The starting design was a 68-residue helical minibinder that laid its first two helices against riboflavin kinase from an unclassified Candidatus Bathyarchaeota archaeon. All structures and outcomes described here are computed predictions, plausible but untested by experiment.

Target sequence: MFHYFGEGTLPETLVIKGKVFSGSGEGAKYVKLPWVKKQIAAKCGFTPYPGTLNVRLVEKNFVLKDLAKKVKAVEISSKEGFCRGVCFRAIFKDSTECVIVLPEITGYPDNIVEIVAPVNLREKFGLKDGETVEVKIVLE

Starting binder: SLLYYFLRAARENGNLVAPYIMEAYIAAEDEGLSPEEAARRYSEQFARDNGEPPDEEVFRRVKEAVEQ

Modelled complex:
């Protein structure tokens, strides 16, 4: 599953694939929270577009929560009773730095990822529901 | 949606005001409401949703959160 190239100058990545689907737009509200926006900017290096891209994974044996135990993920602190958030740095379609956000709570589906980026990814790439996309998670 | 799970956590932790604080933050940003205006709107919404008269403690909590 993990692939380290201890000699290269390129960061190690894990490629996952999934199909784009439409959410309710509620991810925008989480991203707009001032402590969330500030921590993504400070810790991940970009000002987030207020929205998420929803992807249903086609990978059968990949579980994002298990990856959090093995790589250095970025944490978004809890506030107002919200649980902690865990962010994985990623690259969307080999061009756009982004993060995958995982709420640290039981019951979040194992086959869904929600991606936060500095731009509206649907608009930038003309994405449609059902379209298969690749996301590269940065393992460093 | 990941928001549902974050709000579920807040409810399970006993913070029933969290959704109203969230909406107040968003309204302050998107509509330019002052902390007082946002707190009035959403503390009154809290009262309506719970069938209760407005609560000064809820108003204060929302206002202080938005001021941060």
């Amino acid at each position: 599953m993990f692939h380290y190239f201890g000699e290269g100058t390129l960061p190690e990545t894990l490629v996952i694939k999934g199909k784009v689907f439409s959410g309710s737009g509620e991810g925008a509200k989480y991203v707009k929270l001032p402590w969330v926006k500030k921590q993504i900017a400070a810790k991940c290096g970009f000002t987030p577009y207020p929205g998420t891209l929803n992807v249903r994974l086609v990978e059968k044996n990949f579980v994002l929560k298990d990856l959090a135990k093995k790589v250095k993920a970025v944490e978004i602190s809890s506030k107002e009773g919200f649980c902690r958030g865990v962010c994985f740095r990623a690259i969307f379609k080999d061009s756009t730095e982004c993060v995958i956000v995982l709420p640290e709570i039981t019951g979040y589906p194992d086959n869904i990822v929600e991606i936060v980026a500095p731009v509206n990814l649907r608009e930038k790439f003309g994405l449609k529901d059902g379209e298969t996309v690749e996301v590269k998670i940065v393992l460093e | 949606s990941l928001l549902y799970y974050f709000l579920r956590a807040a409810r399970e932790n006993g913070n029933l005001v969290a959704p109203y604080i969230m909406e107040a933050y968003i309204a302050a940003e998107d509509e330019g409401l002052s902390p007082e205006e946002a707190a009035r709107r959403y503390s009154e919404q809290f009262a309506r949703d719970n069938g209760e008269p407005p609560d000064e403690e809820v108003f204060r909590r929302v206002k202080e959160a938005v001021e941060q």

On the binder's first helix, L2 nestled among target Y30, V101, P103 and E114, Y5 lay along the target loop around Y108, and F6 reached toward target F82 and C83. The second helix covered target L33, P34 and W35 and paired acidic side chains with nearby lysines. Each trial mutated the best design so far, called the template, and was compared with it.

Trial 1, L2→F, was predicted to bind much more weakly. Leucine had fitted against target V101 and P103 while its backbone hydrogen-bonded to E114. With phenylalanine the binder could not be placed reliably, which suggests that the ring is too bulky for this spot.

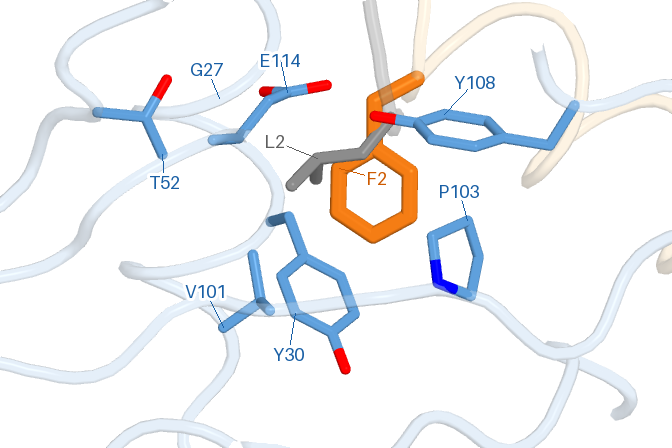
L2→F near target Y30, V101, P103 and E114, with the old side chain gray, the new one orange and target residues blue. In every panel, a dashed line is a polar contact in that particular model; the discussion ignores those that don't recur across predictions.

Trial 2, Y4→H + A18→L + M22→Y, was strongly disfavored by the calculation. Of the original residues, only M22 was well engaged, resting on target K29 and L33. Its replacement is a natural suspect, but no dependable binding mode emerged and the mutations cannot be separated.

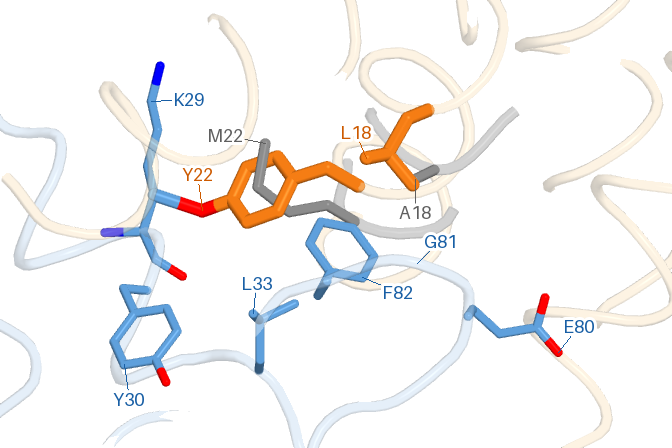
M22→Y and A18→L near target K29, L33, E80 and F82.

In trial 3, I21→W was predicted to be harmful. Isoleucine had touched target E80, and tryptophan also reached L33 and W35. However, binder Y25 lost those same partners, so the larger ring seems to have displaced a neighbor from surface that was already covered.

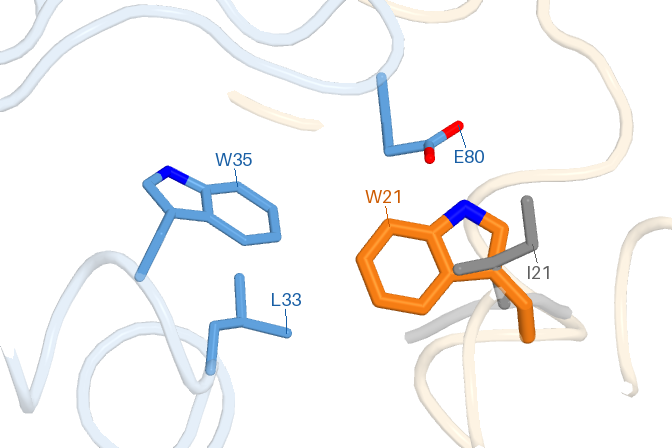
I21→W beside target L33, W35 and E80.

Trial 4, L2→R, was predicted to weaken binding greatly. Leucine's packing gave way to an uncertain placement of the whole binder. Although target E114 offers an opposite charge nearby, the greasy surface of V101 and P103 is probably a poor home for a long, charged side chain.

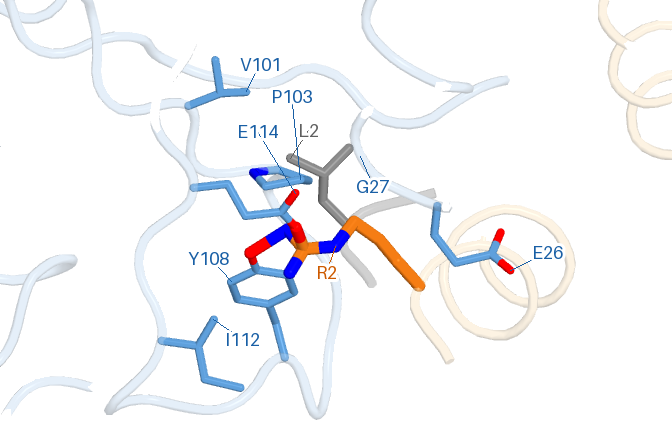
L2→R near target V101, P103, Y108 and E114.

The calculation strongly disfavored trial 5, F6→W + A10→S + N13→L. The original residues had all engaged the target's G81–C83 loop, F6 through packing and A10 and N13 with hydrogen bonds to the G81 backbone. The variant gave no trustworthy complex, leaving the cause unresolved.

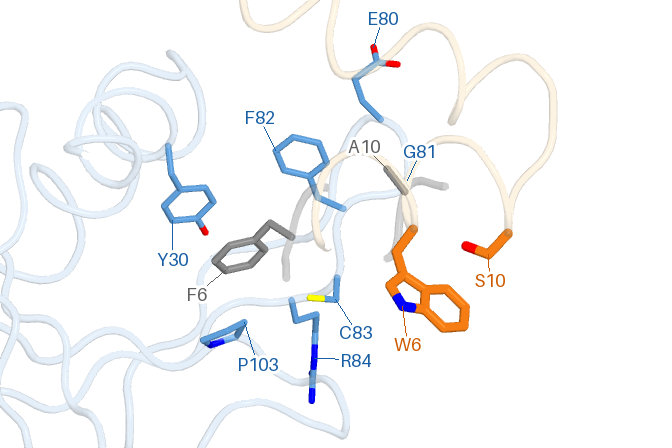
F6→W and A10→S, overlaid on the template's pose, near target Y30, G81, F82 and C83.

Trial 6, L2→I + A18→S + Y25→L, was predicted to bind more tightly. Isoleucine kept most of leucine's contacts, trading target Y30 for Y108. Serine hydrogen-bonded to the backbone of target E80, which alanine had only grazed, while L25 kept target P34 but let go of L33 and W35. The new bond may have helped, though binder N13 and N15 lost bonds to the same loop and no mutation can be credited alone. All three entered the template.

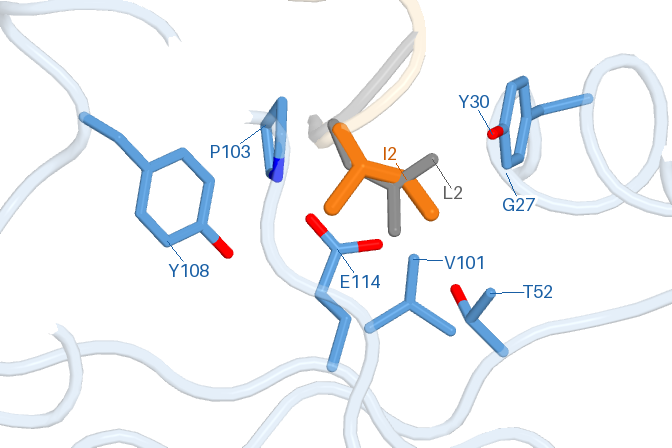
L2→I among target Y30, V101, P103, Y108 and E114.

Trial 7, I2→L + L3→F + Y5→I, was predicted to be very harmful. These positions had spanned the target from E26 and Y30 across to Y108, and the variant found no convincing fit. Since the starting design accommodated leucine at position 2, the other mutations are likelier causes.

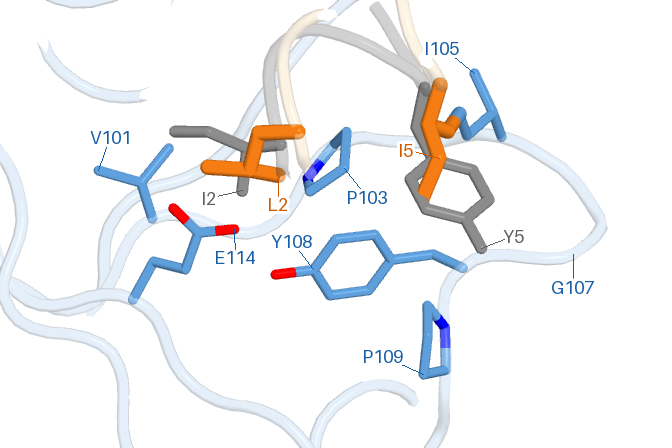
I2→L and Y5→I near target V101, P103, I105 and Y108.

In trial 8, L3→K was predicted to bind far more weakly. Leucine had leaned on target E26, K29 and Y30, whereas the lysine variant had no well-defined position. Putting a positive charge beside K29 while giving up nonpolar packing could explain this.

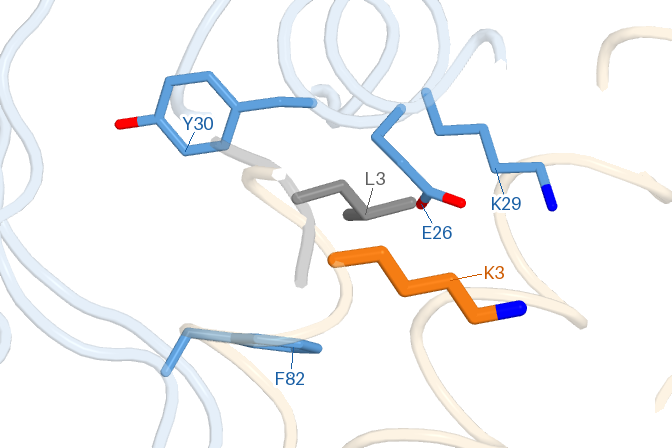
L3→K beside target E26, K29, Y30 and F82.

Trial 9, E23→K, was heavily disfavored by the calculation. Glutamate had formed a salt bridge with target K29, and lysine made no lasting contact, though the binder stayed docked. Reversing the charge probably turned an attraction into a repulsion.

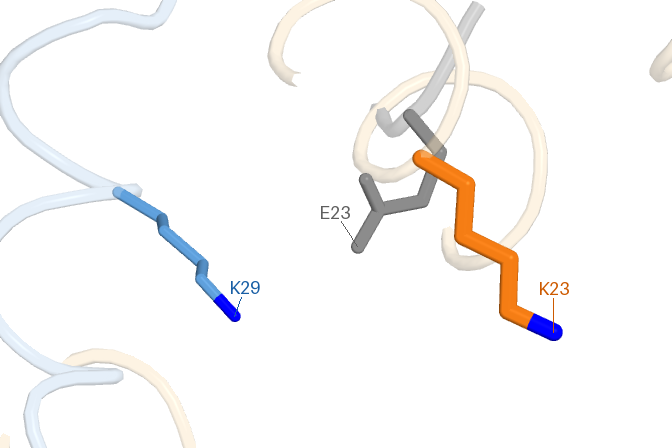
E23→K opposite target K29.

Y5→M, in trial 10, was predicted to be highly harmful. Tyrosine had spread across target P103, I105, G107, Y108 and P109, and without it the binder's placement became unreliable. A slim, flexible methionine may be unable to cover this loop as a broad ring does.

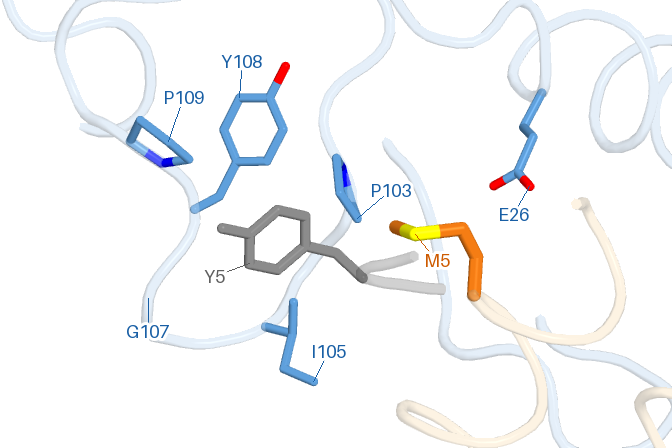
Y5→M, overlaid on the template's pose, near target I105, G107, Y108 and P109.

Trial 11, F6→Q, was predicted to bind more tightly. Glutamine retained phenylalanine's contacts with target Y30, F82 and C83, exchanged G85, V101 and P103 for I105, and added a hydrogen bond to the C83 backbone. Binder N15 also gained a bond to the target G81 backbone. Glutamine likely suits this site because its stem can pack while its amide satisfies a polar backbone group. Q6 joined the template.

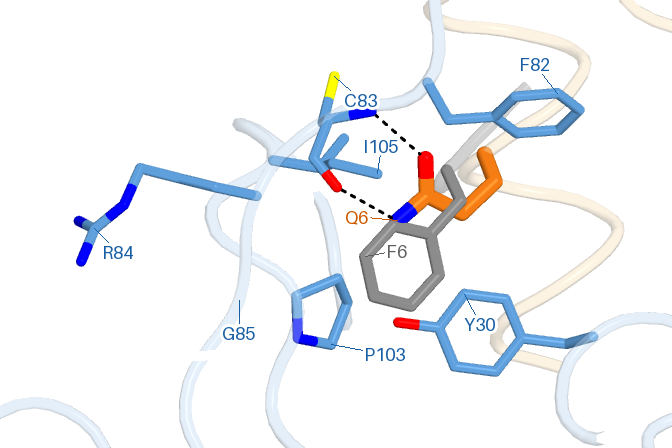
F6→Q among target Y30, F82, C83 and I105.

Trial 12, S18→D, was strongly disfavored by the calculation. Serine had bonded to the backbone of target E80 and touched F82, but the aspartate variant could not be docked with confidence. A carboxylate cannot donate a hydrogen bond as a hydroxyl can, and the acidic E80 may also repel it.

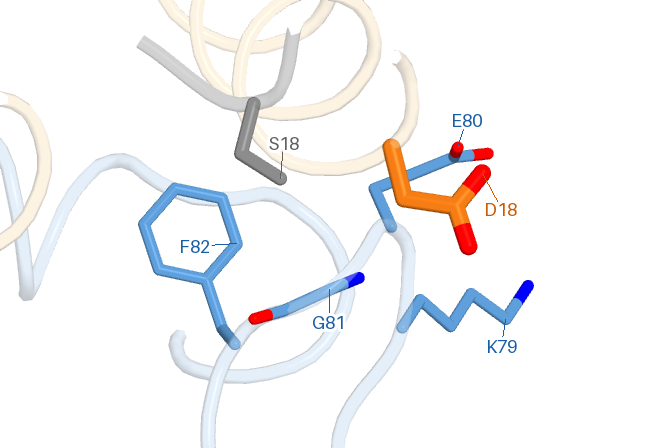
S18→D, overlaid on the template's pose, beside target K79, E80, G81 and F82.

In trial 13, I2→F was predicted to bind much more weakly. Isoleucine's seat among target Y30, V101, P103 and E114 was replaced by no clear arrangement. As in trial 1, the site appears too cramped for an aromatic ring.

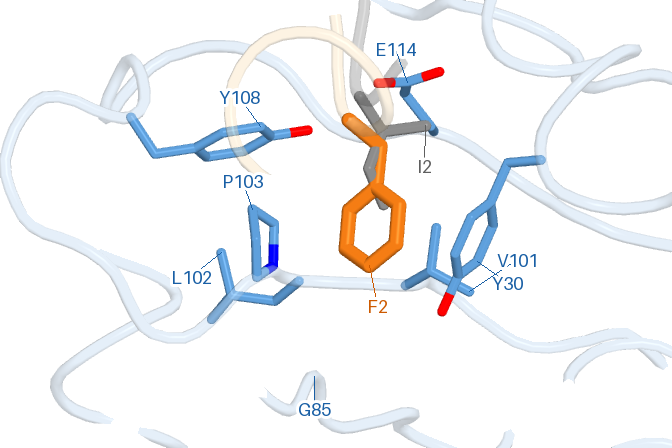
I2→F near target Y30, V101, P103 and E114.

Trial 14, S1→N + I2→Y + M22→K, was predicted to be very harmful. S1 had only brushed the target, whereas I2 and M22 were well packed. With no reliable complex to inspect, both the ring at position 2 and a new positive charge near target K29 remain plausible causes.

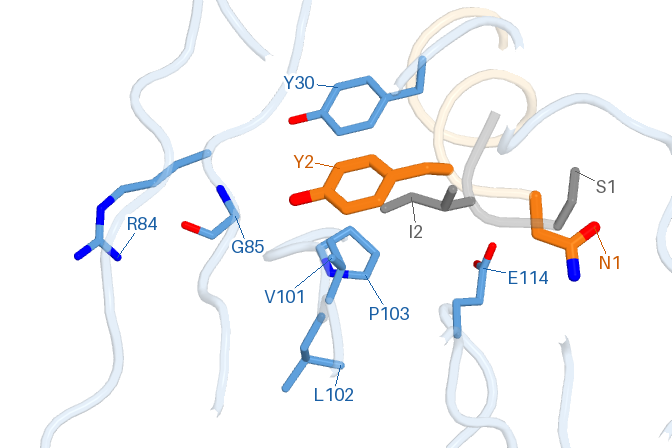
I2→Y and S1→N near target Y30, V101, P103 and E114.

Trial 15, I2→L + Q6→F + D30→E, was predicted to bind more weakly. Binder E30 preserved the salt bridge to target K32, and L2 swapped target Y30 for Y108. Restoring phenylalanine removed the hydrogen bond to target C83, which, given trial 11, probably contributed to the decline.

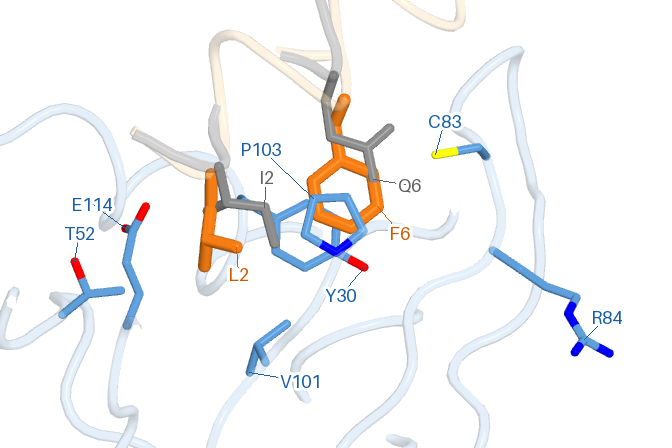
Q6→F and I2→L near target Y30, C83, V101 and P103.

The calculation heavily disfavored trial 16, Y5→L + L25→M + A65→Q. In the template, Y5 covered the target's Y108 loop, L25 met target P34 and W35, and A65 on the fourth helix touched target E80. The variant's placement was uncertain. Losing the tyrosine ring would fit trial 10, although the other mutations may share the blame.

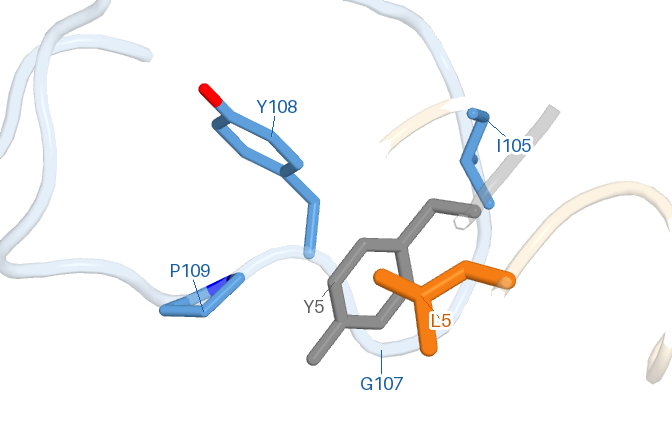
Y5→L beside target I105, G107, Y108 and P109.

Trial 17, R8→H + S18→V + R61→Y, was predicted to bind far more weakly. Neither arginine had much contact with the target, while S18 bonded to the target E80 backbone. Valine's side chain cannot make that bond, but without a credible complex this explanation stays tentative.

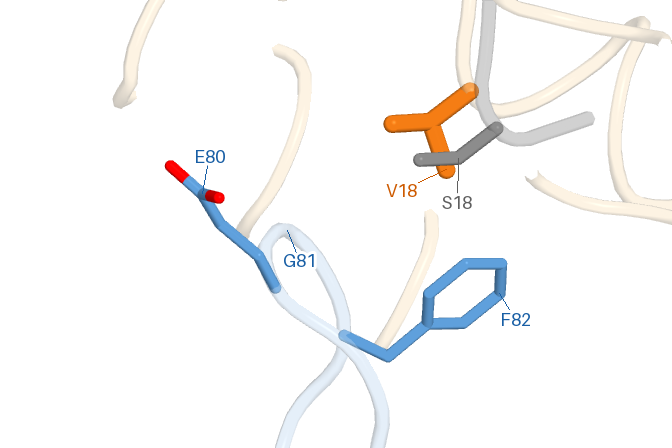
S18→V beside target E80, G81 and F82.

Trial 18, S1→G + S18→L + A65→I, was strongly disfavored by the calculation. Binder G1 gained a backbone hydrogen bond to target E26. Leucine rested on target G81 and F82 but gave up serine's bond to E80, and position 65 lost touch with E80 too. Binder N15 also lost its bond to G81, suggesting that extra grease could not replace polar contacts along this loop.

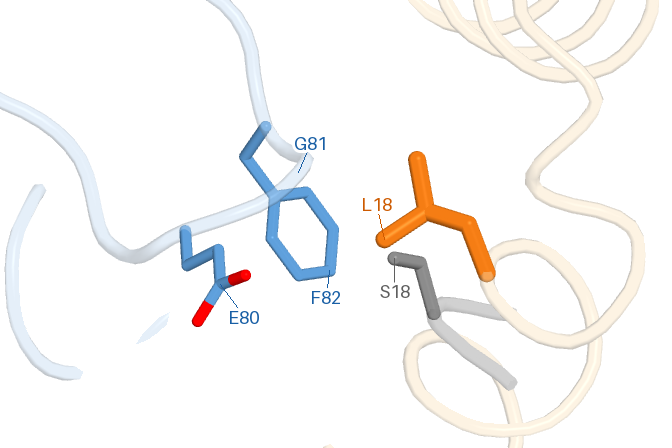
S18→L beside target E80, G81 and F82.

The best design overall came from trial 11. It carried L2→I + F6→Q + A18→S + Y25→L and was predicted to bind much more tightly than the starting design, with a confidently modelled interface.

Final binder: SILYYQLRAARENGNLVSPYIMEALIAAEDEGLSPEEAARRYSEQFARDNGEPPDEEVFRRVKEAVEQ

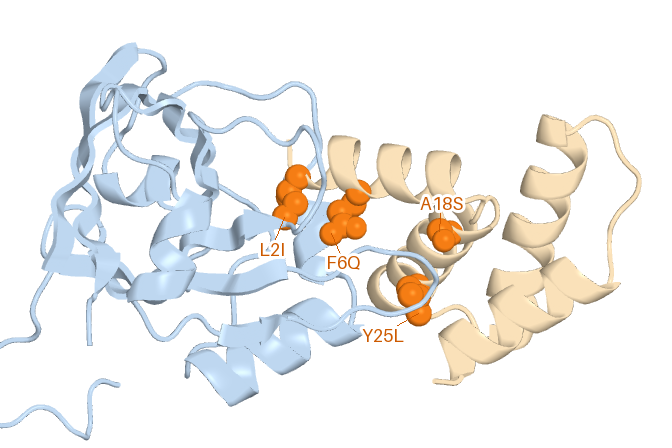
The final complex, with the target pale blue, the binder pale orange and side chains that differ from the start shown as orange spheres.

For this target, the predictions favor a first helix with closely fitted side chains. Binder position 2 suits a compact aliphatic residue, isoleucine or leucine, against target V101 and P103. Position 3 suits leucine beside target K29 and Y30, and position 5 suits tyrosine across the target's I105–P109 loop. Along the target's E80–C83 loop, the calculations prefer neutral hydrogen-bonding partners for the backbone: glutamine at binder position 6 and, on less direct evidence, serine at 18. The second helix should keep an acid at position 23 facing target K29. The best design also retained nonpolar residues at 21, 22 and 25, although the last two were never varied alone.

The predictions argue against aromatic rings or arginine at binder position 2, lysine at 3 or 23, loss of the ring at 5, aspartate at 18 and tryptophan at 21. Nonpolar replacements for S18 also look unpromising, though they were tried only alongside other mutations.